Side-chain swaps in a nanobody against a fission yeast histidinol-phosphatase

The starting design was a nanobody (VHH) with no reliably modelled position on its target, the probable histidinol-phosphatase of Schizosaccharomyces pombe. All structures, and all verdicts on whether a swap strengthened, weakened or maintained binding, were computed rather than measured.

Target sequence: MPISSHSHSGQFCLHAQGKLEDVIQEAIQQGFQSFSFTEHTPRDRVEDLYPEELHLQPEDLFKTFDEYVNEARRLKQNYGDQINILIGAETEYIRPESVELLKSLNTKYNLDYFVGSVHHVNSIPIDFSPELWQKALQHVGNNPEQLFIDYFEHQYDLMQRLHPLVIGHFDLICLFAPEDAKEVFKNSKSVWELIQRNIKYAVSYGGIFEINTSAFRKGWKTAYPQQRLLELMVEQGAQLTLSDDSHGPHQVGLNYHLAKSYLDKCGITSLCMIEKGPDGNGTVVKNVTVDNVWSKFVGTNGITNT

Starting nanobody: QVQLQESGGGLVQPGGSLRLSCAASGFTFSSLFMKWVRQAPGEGREWVSTINQGGDTTWYADSVKGRFTIARDNVKNTLYLLMDSLKSDDTAVYYCAAPYQDEWGNREYDHWGQGTQVTVSS

Modelled complex:
């Protein structure tokens, strides 16, 4: 029975589709046993708004997040007997001060967990477009090695100060990297030392790396993380979970059959599932077999399966 | 093919009203937020208003709040801008826009219509 630790909806995310209720109904129809709501955290500065958000004010994002938490709790009450629902958020780490905002959101809402994601390097988006990725590169003097170093330093600061339970799309910095930058990534001793440090640190506090299938729909031959990184995580005893990073009902469980093949190729037989604690406080991490996760999976996006 | 066709512009006196329409085709209209943007002669594009996918949440630039109303008809695949209490400063070409994300996740470019001219003159 499938799981997803990371999801979005068009109700609270401008670049996604459908209502949050449509997303959870699709997960139930596909036979998911656990599904986490993890909408993006609000940003507190005008300059931190994405290009798609430049018509908004930060106050609009905080209002939208409040509405998200209220709707997520309503849906958990209504559907929680049918599917395990967790209510969290995906971090927006933009600068060191971002962590204090993230802590304040957790205090206010008592979220189940964060997906610890870095979508900016030096306050410049790296997953929006190739043009903004190039701007981030220019900011560090057109040195791809330095851009990768800064990405993993931001990730490390987020890990150290927030201890996010789930580590989101570990190698997102590679999404819009051109081939010459990807070659630098592959061969940089300095970057790979930071990668090992970050993996070891997450392992030390019980952090869980997501296998994120959204990379397949973006043209990758692997999930996030790429195979060499995933192999290193396994070598270092990392815990792994699964997500679709769905941006609407049409993406729930999308490419999970490709994820199965990828995990089989890498020899991975166990994943983590996150549940509420026995008294409704905190979270519990449970081991599940890969065979159990894909058991009774019925891709109701099955038009693509025929 | 994504197509956006604006209409309803024209010449109007200060204090007058116009209703702009944008006919959309080639995509699932109800799945995307929509916006109006305007461009005055010799100026950059200025955001005017946004409406969410369901039409239940709207946002407005401060310069148009209380005077303009954005609406959508997801059955007819049409976006609207009702403009009241028009001022000379509202003179511009008005464009409707839809977000675009390619299959690699690139979100840099929106789809734009060709625009409709609104002229407010005394």
């Amino acid at each position: 029975m499938p799981i997803s630790s990371h999801s979005h909806s068009g109700q609270f995310c401008l670049h996604a589709q459908g209502k949050l209720e449509d997303v959870i109904q699709e997960a139930i129809q596909q036979g998911f046993q656990s599904f986490s709501f993890t909408e993006h955290t609000p940003r507190d500065r005008v300059e931190d708004l994405y290009p798609e958000e430049l018509h908004l004010q930060p106050e609009d994002l905080f209002k939208t997040f409040d509405e998200y938490v209220n709707e997520a709790r309503r849906l958990k009450q209504n559907y929680g007997d049918q599917i395990n629902i967790l209510i969290g958020a995906e971090t927006e780490y933009i600068r060191p001060e971002s962590v204090e905002l993230l802590k304040s959101l957790n205090t206010k809402y008592n979220l189940d967990y964060f997906v610890g994601s870095v979508h900016h390097v030096n306050s410049i988006p790296i997953d929006f477009s190739p043009e903004l990725w190039q701007k981030a590169l220019q900011h560090v003097g057109n040195n791809p090695e330095q851009l990768f170093i800064d990405y993993f330093e931001h990730q490390y600061d987020l890990m150290q100060r927030l201890h996010p339970l789930v580590i989101g799309h570990f190698d997102l910095i590679c999404l819009f990297a051109p081939e010459d930058a990807k070659e630098v990534f592959k061969n940089s001793k300095s970057v790979w030392e930071l990668i090992q440090r970050n993996i070891k640190y997450a392992v030390s506090y019980g952090g869980i790396f997501e296998i994120n299938t959204s990379a397949f729909r973006k043209g990758w031959k692997t999930a996030y993380p790429q195979q060499r990184l995933l192999e290193l995580m396994v070598e270092q005893g990392a815990q792994l979970t699964l997500s679709d990073d769905s941006h609407g009902p049409h993406q729930v469980g999308l490419n999970y059959h490709l994820a199965k093949s990828y995990l089989d190729k890498c020899g991975i037989t166990s994943l983590c599932m996150i549940e509420k604690g026995p008294d409704g406080n905190g979270t519990v991490v449970k081991n599940v077999t890969v065979d159990n996760v894909w058991s009774k999976f019925v891709g109701t996006n099955g038009i693509t399966n025929t | 093919q994504v197509q956006l066709q604006e209409s309803g512009g024209g010449l109007v006196q200060p204090g007058g009203s116009l209703r702009l329409s944008c006919a959309a085709s080639g995509f699932t209209f109800s799945s995307l937020f929509m916006k109006w943007v305007r461009q005055a002669p010799g100026e950059g594009r200025e955001w005017v208003s946004t409406i969410n996918q369901g039409g239940d949440t709207t946002w407005y630039a401060d310069s148009v709040k209380g005077r303009f109303t954005i609406a959508r008809d997801n059955v007819k695949n049409t976006l609207y801008l009702l403009m009241d209490s028009l001022k000379s400063d509202d003179t511009a070409v008005y464009y409707c826009a839809a977000p675009y994300q390619d299959e690699w996740g690139n979100r840099e470019y929106d789809h734009w219509g060709q625009g409709t001219q609104v002229t407010v003159s005394s």

Residues are numbered sequentially along each chain, not by an antibody scheme, and belong to the nanobody unless marked as the target's. Each trial was built on and compared with the reference, the best design up to that point.

1. E103→W + W104→Y replaced an acid in CDR3 with a large aromatic and made the neighbouring ring smaller. Neither old residue had contacts that could be assigned. The pair came out behind the starting design in the prediction. The nanobody still had no settled position, so contacts could not explain the loss.

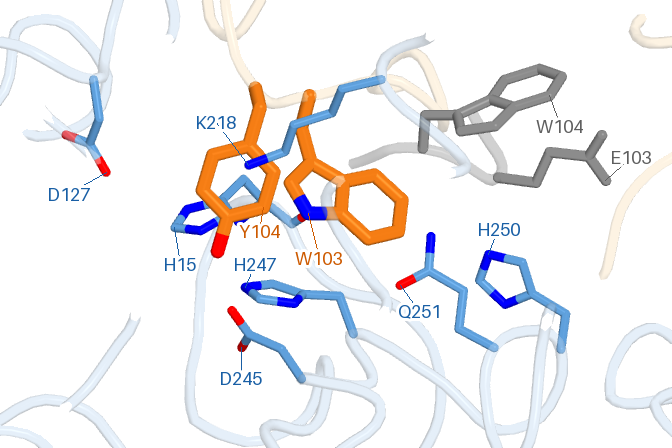
E103→W + W104→Y near target H15, D127 and K218, with the old binder overlaid on the new pose, old side chains in gray, new ones in orange and target residues in blue. Dashes in these pictures mark polar contacts in a single prediction; a bond that most other predictions lack is treated as absent in the text.

2. W59→Y + Q101→E exchanged an indole for a phenol in CDR2 and an amide for an acid in CDR3, again at residues without known partners. These swaps were expected to help, and the variant became the reference. The nanobody now had a defined position, with Y59 against target H55, L56 and D60, and E101 just reaching target K218. The smaller ring may have fitted that loop better, and the acid may have been drawn to the lysine, but neither swap was tested alone.

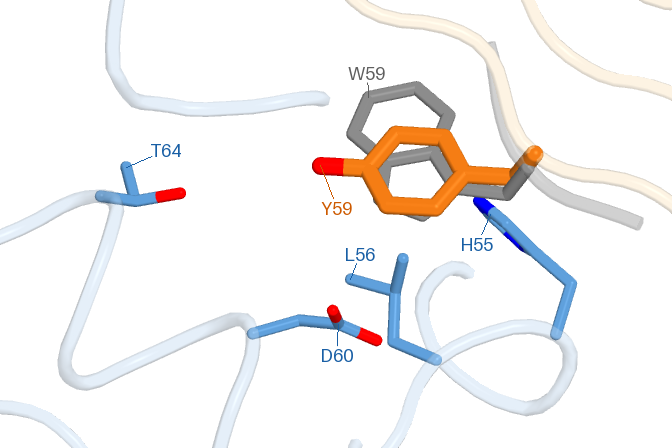
W59→Y beside target H55, L56, D60 and T64.

3. R107→Q put a shorter, neutral side chain in CDR3. The arginine had formed a salt bridge with target E52, hydrogen-bonded to target H15 and rested against target H15 and F128, also bonding to the latter backbone to backbone. The prediction put this variant far behind. Its placement became unreliable, probably because glutamine lacked the charge and reach to hold those partners at once.

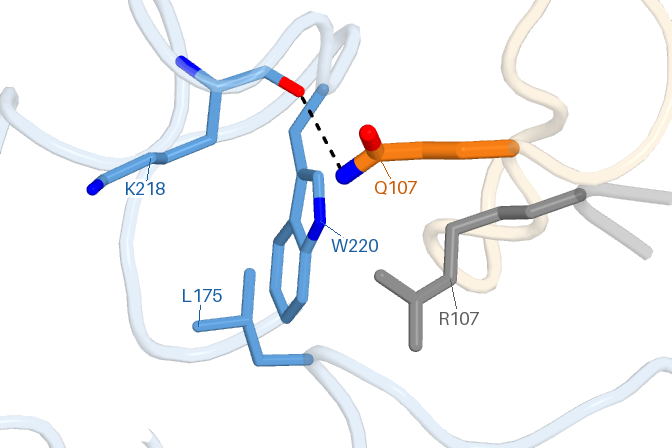
R107→Q with target L175, K218 and W220, the old binder overlaid on the new pose.

4. F33→L + Y59→W removed a CDR1 ring that lay against target L14 and enlarged the one that met target H55, L56 and D60. Together they were expected to hurt badly. No dependable binding arrangement remained. Leucine may have covered target L14 less well, or tryptophan may have fitted poorly, and the two effects could not be separated.

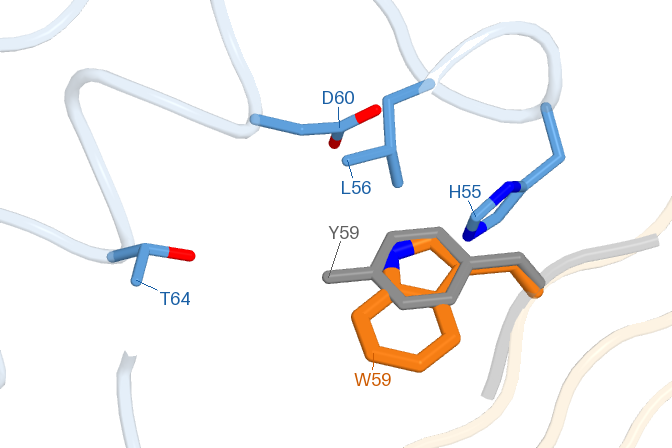
Y59→W beside target H55, L56, D60 and T64.

5. Y59→W + G105→S combined the same change beside target H55, L56 and D60 with a small side chain at a CDR3 glycine that grazed target D127, F128, F176 and K218. This design trailed the reference by a wide predicted margin and could not be placed with confidence. Glycine permits close approaches and tight turns that serine may have disturbed, although the tryptophan could also have been responsible.

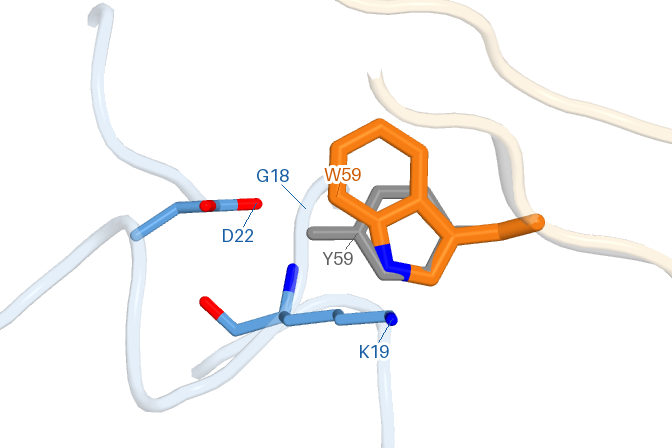
Y59→W with target G18, K19 and D22, the old binder superimposed on the new pose.

6. F33→K + Y59→W introduced a charge where phenylalanine had touched target L14, along with the larger ring at the contact with target H55, L56 and D60. A large loss was predicted, and the nanobody's position became uncertain. Lysine would be a poor partner for a nonpolar leucine, but its share of the damage was not isolated.

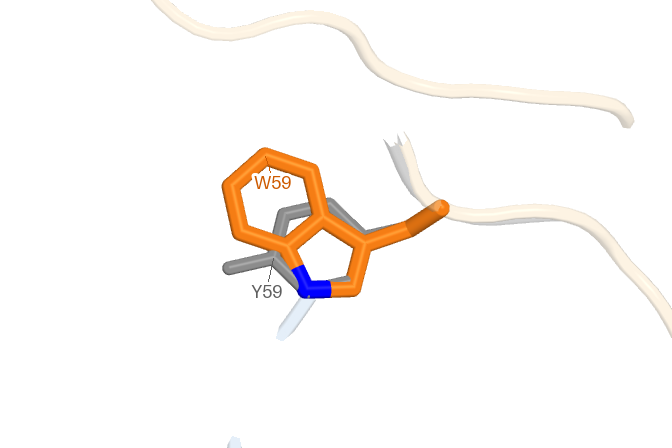
Y59→W with the old binder overlaid on the new pose and no target residue near enough to draw.

7. Y59→W + R107→K altered the tyrosine lying on target H55, L56 and D60 and the arginine engaging target H15, E52 and F128. The variant came out behind in the prediction, with no trustworthy placement. The loss was milder than with R107→Q, which hinted that retaining the positive charge had some value, though the second swap clouded the comparison.

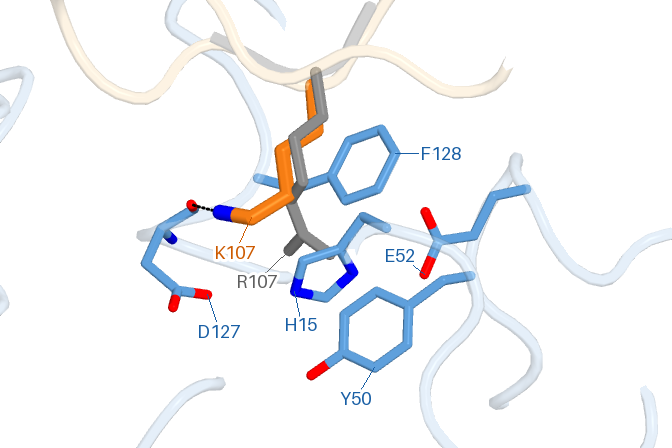
R107→K among target H15, Y50, E52, D127 and F128.

8. T50→V replaced a hydroxyl with a methyl group on a CDR2 residue that touched target H55. It came out ahead in the prediction and joined Y59 and E101 in the reference. Valine kept the same contact. Because the two side chains have nearly the same shape, the gain probably came from offering the histidine ring a fully nonpolar surface.

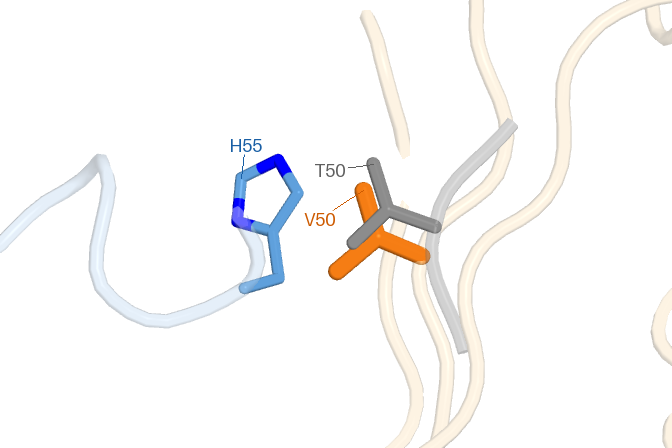
T50→V next to target H55.

9. G105→L placed a bulky side chain where glycine had lightly brushed target D127, F128, F176 and K218. The swap was expected to hurt severely, and the model no longer located the nanobody reliably. With this position changed alone, the result suggested that the loop needed either glycine's small size or its backbone freedom.

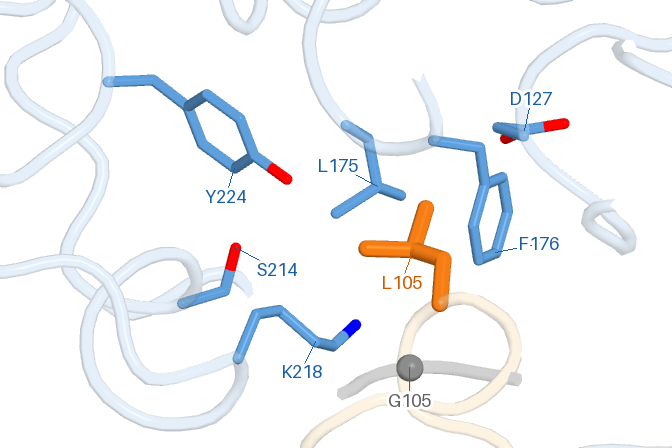
G105→L among target D127, L175, F176, S214, K218 and Y224.

10. K35→H put a short, polar ring in place of a CDR1 lysine that had no consistent contact with the target. In the prediction it fell far behind. No credible interface emerged, and since the lysine had no firm partner to lose, the contacts left this result unexplained.

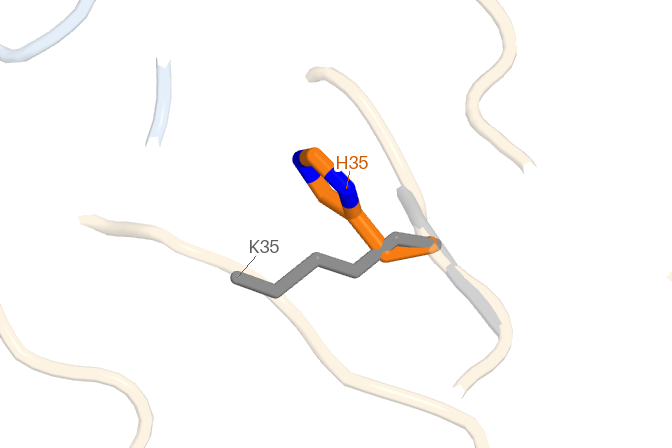
K35→H with the old binder superimposed on the new pose and no target residue within drawing range.

11. K35→W gave the same unengaged position the largest aromatic side chain. This was expected to hurt. Tryptophan did reach target E52 and H55, while P99 gained contact with target L14, E108 met target F128, and E101 formed a salt bridge with target K218. However, E108 lost its hydrogen bond and packing with target S129, and Y109 lost its hydrogen bond to target E131. Accommodating the indole may have cost more than the new contacts returned.

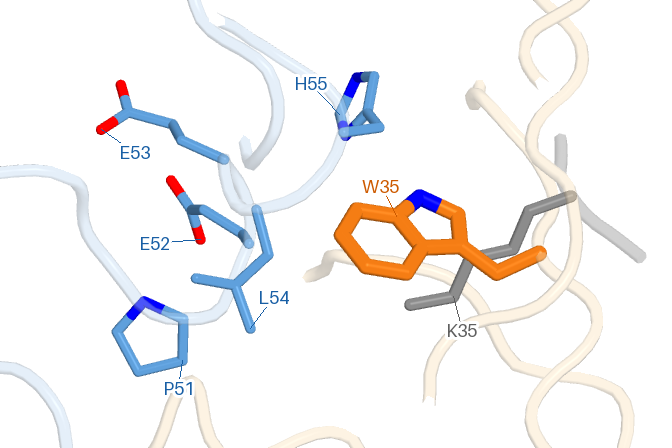
K35→W alongside target P51, E52, E53, L54 and H55.

12. K35→Y replaced that lysine, still without a steady partner, with a phenol. The prediction placed it ahead, and it was carried forward as the reference. Like tryptophan, tyrosine lay against target E52 and H55, but it also hydrogen-bonded to the backbone of target E52. E101 again gained its salt bridge with target K218. The bond from Y109 to target E131 was lost, as was the packing of E108 against target S129, but the hydrogen bond between those last two survived. A ring alone was evidently insufficient, and tyrosine probably offered a combination of length and polar tip that histidine and tryptophan lacked.

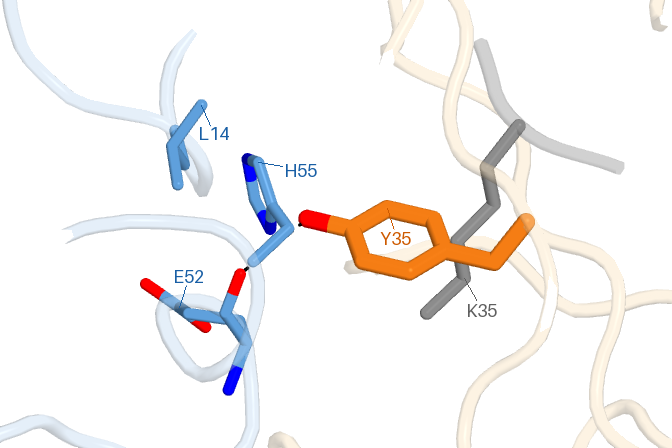
K35→Y with target L14, E52 and H55.

13. S31→Q + G105→E lengthened a CDR1 serine that touched and hydrogen-bonded to target Q17, and put an acid at the glycine skimming target D127, F128, F176 and K218. The predicted setback was large, leaving no well-defined complex. Crowding at position 105 would agree with the leucine result, and repulsion from target D127 was plausible, but the swap at position 31 may have contributed too.

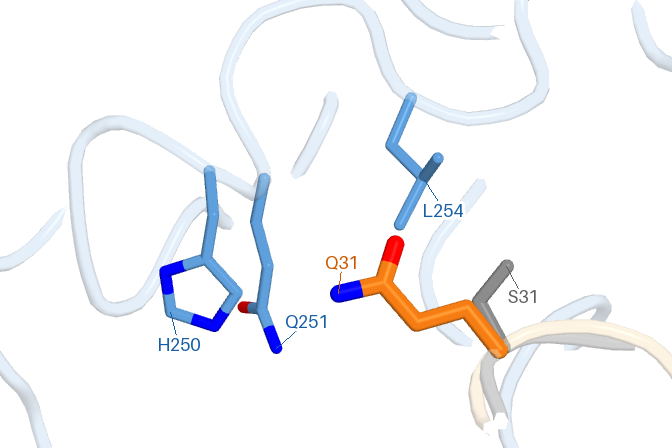
S31→Q with target H250, Q251 and L254, the old binder overlaid on the new pose.

14. P99→V + N106→Y changed two CDR3 residues, a proline resting on target L14 and E52 and an asparagine against target S129 and P130. The pair came out far behind in the prediction, and its position on the target was unresolved. Losing proline may have loosened the loop, or tyrosine may have been too large for its site.

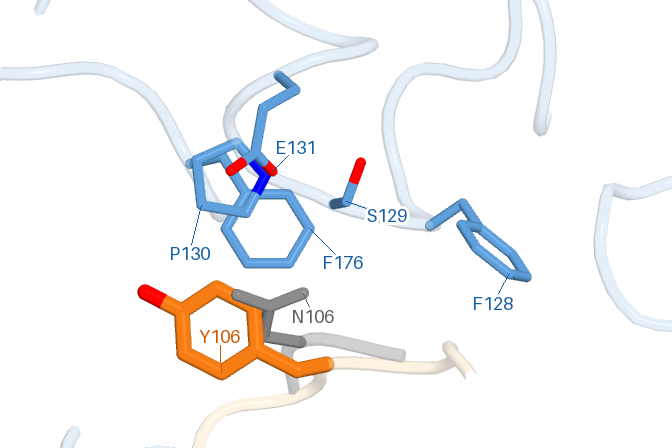
N106→Y near target F128, S129, P130, E131 and F176.

The best design overall came from trial 12 and carried K35→Y + T50→V + W59→Y + Q101→E. It stood far ahead of the start in the prediction, with an interface modelled at moderate confidence.

Final nanobody: QVQLQESGGGLVQPGGSLRLSCAASGFTFSSLFMYWVRQAPGEGREWVSVINQGGDTTYYADSVKGRFTIARDNVKNTLYLLMDSLKSDDTAVYYCAAPYEDEWGNREYDHWGQGTQVTVSS

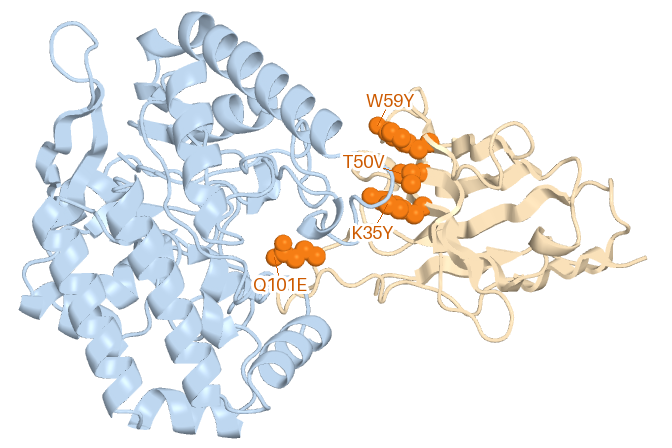
The whole final complex, with the target in pale blue, the binder in pale orange and the side chains that differ from the start as orange spheres.

Against this target, the predictions favored a binder that covered the loop from target P51 to L56 with aromatic and nonpolar side chains. Y35, framework W47, V50 and Y59 gathered around target H55, while Y35 and Y109 hydrogen-bonded to the loop's backbone. Single swaps supported tyrosine at 35 and a small nonpolar residue at 50. Tyrosine at 59 and an acid at 101, facing target K218, were supported as a pair.

In CDR3, the predictions favored arginine at 107, linking target H15, E52 and F128, and glycine at 105. F33 and P99 against target L14, S31 against target Q17 and N106 against target S129 and P130 also looked worth keeping, although they were changed only in combinations. The clearest things to avoid were a shorter, neutral residue at 107, bulk at 105, and histidine or tryptophan at 35. Tryptophan at 59 was also suspect, since every variant that restored it was predicted to do worse, though always alongside another swap.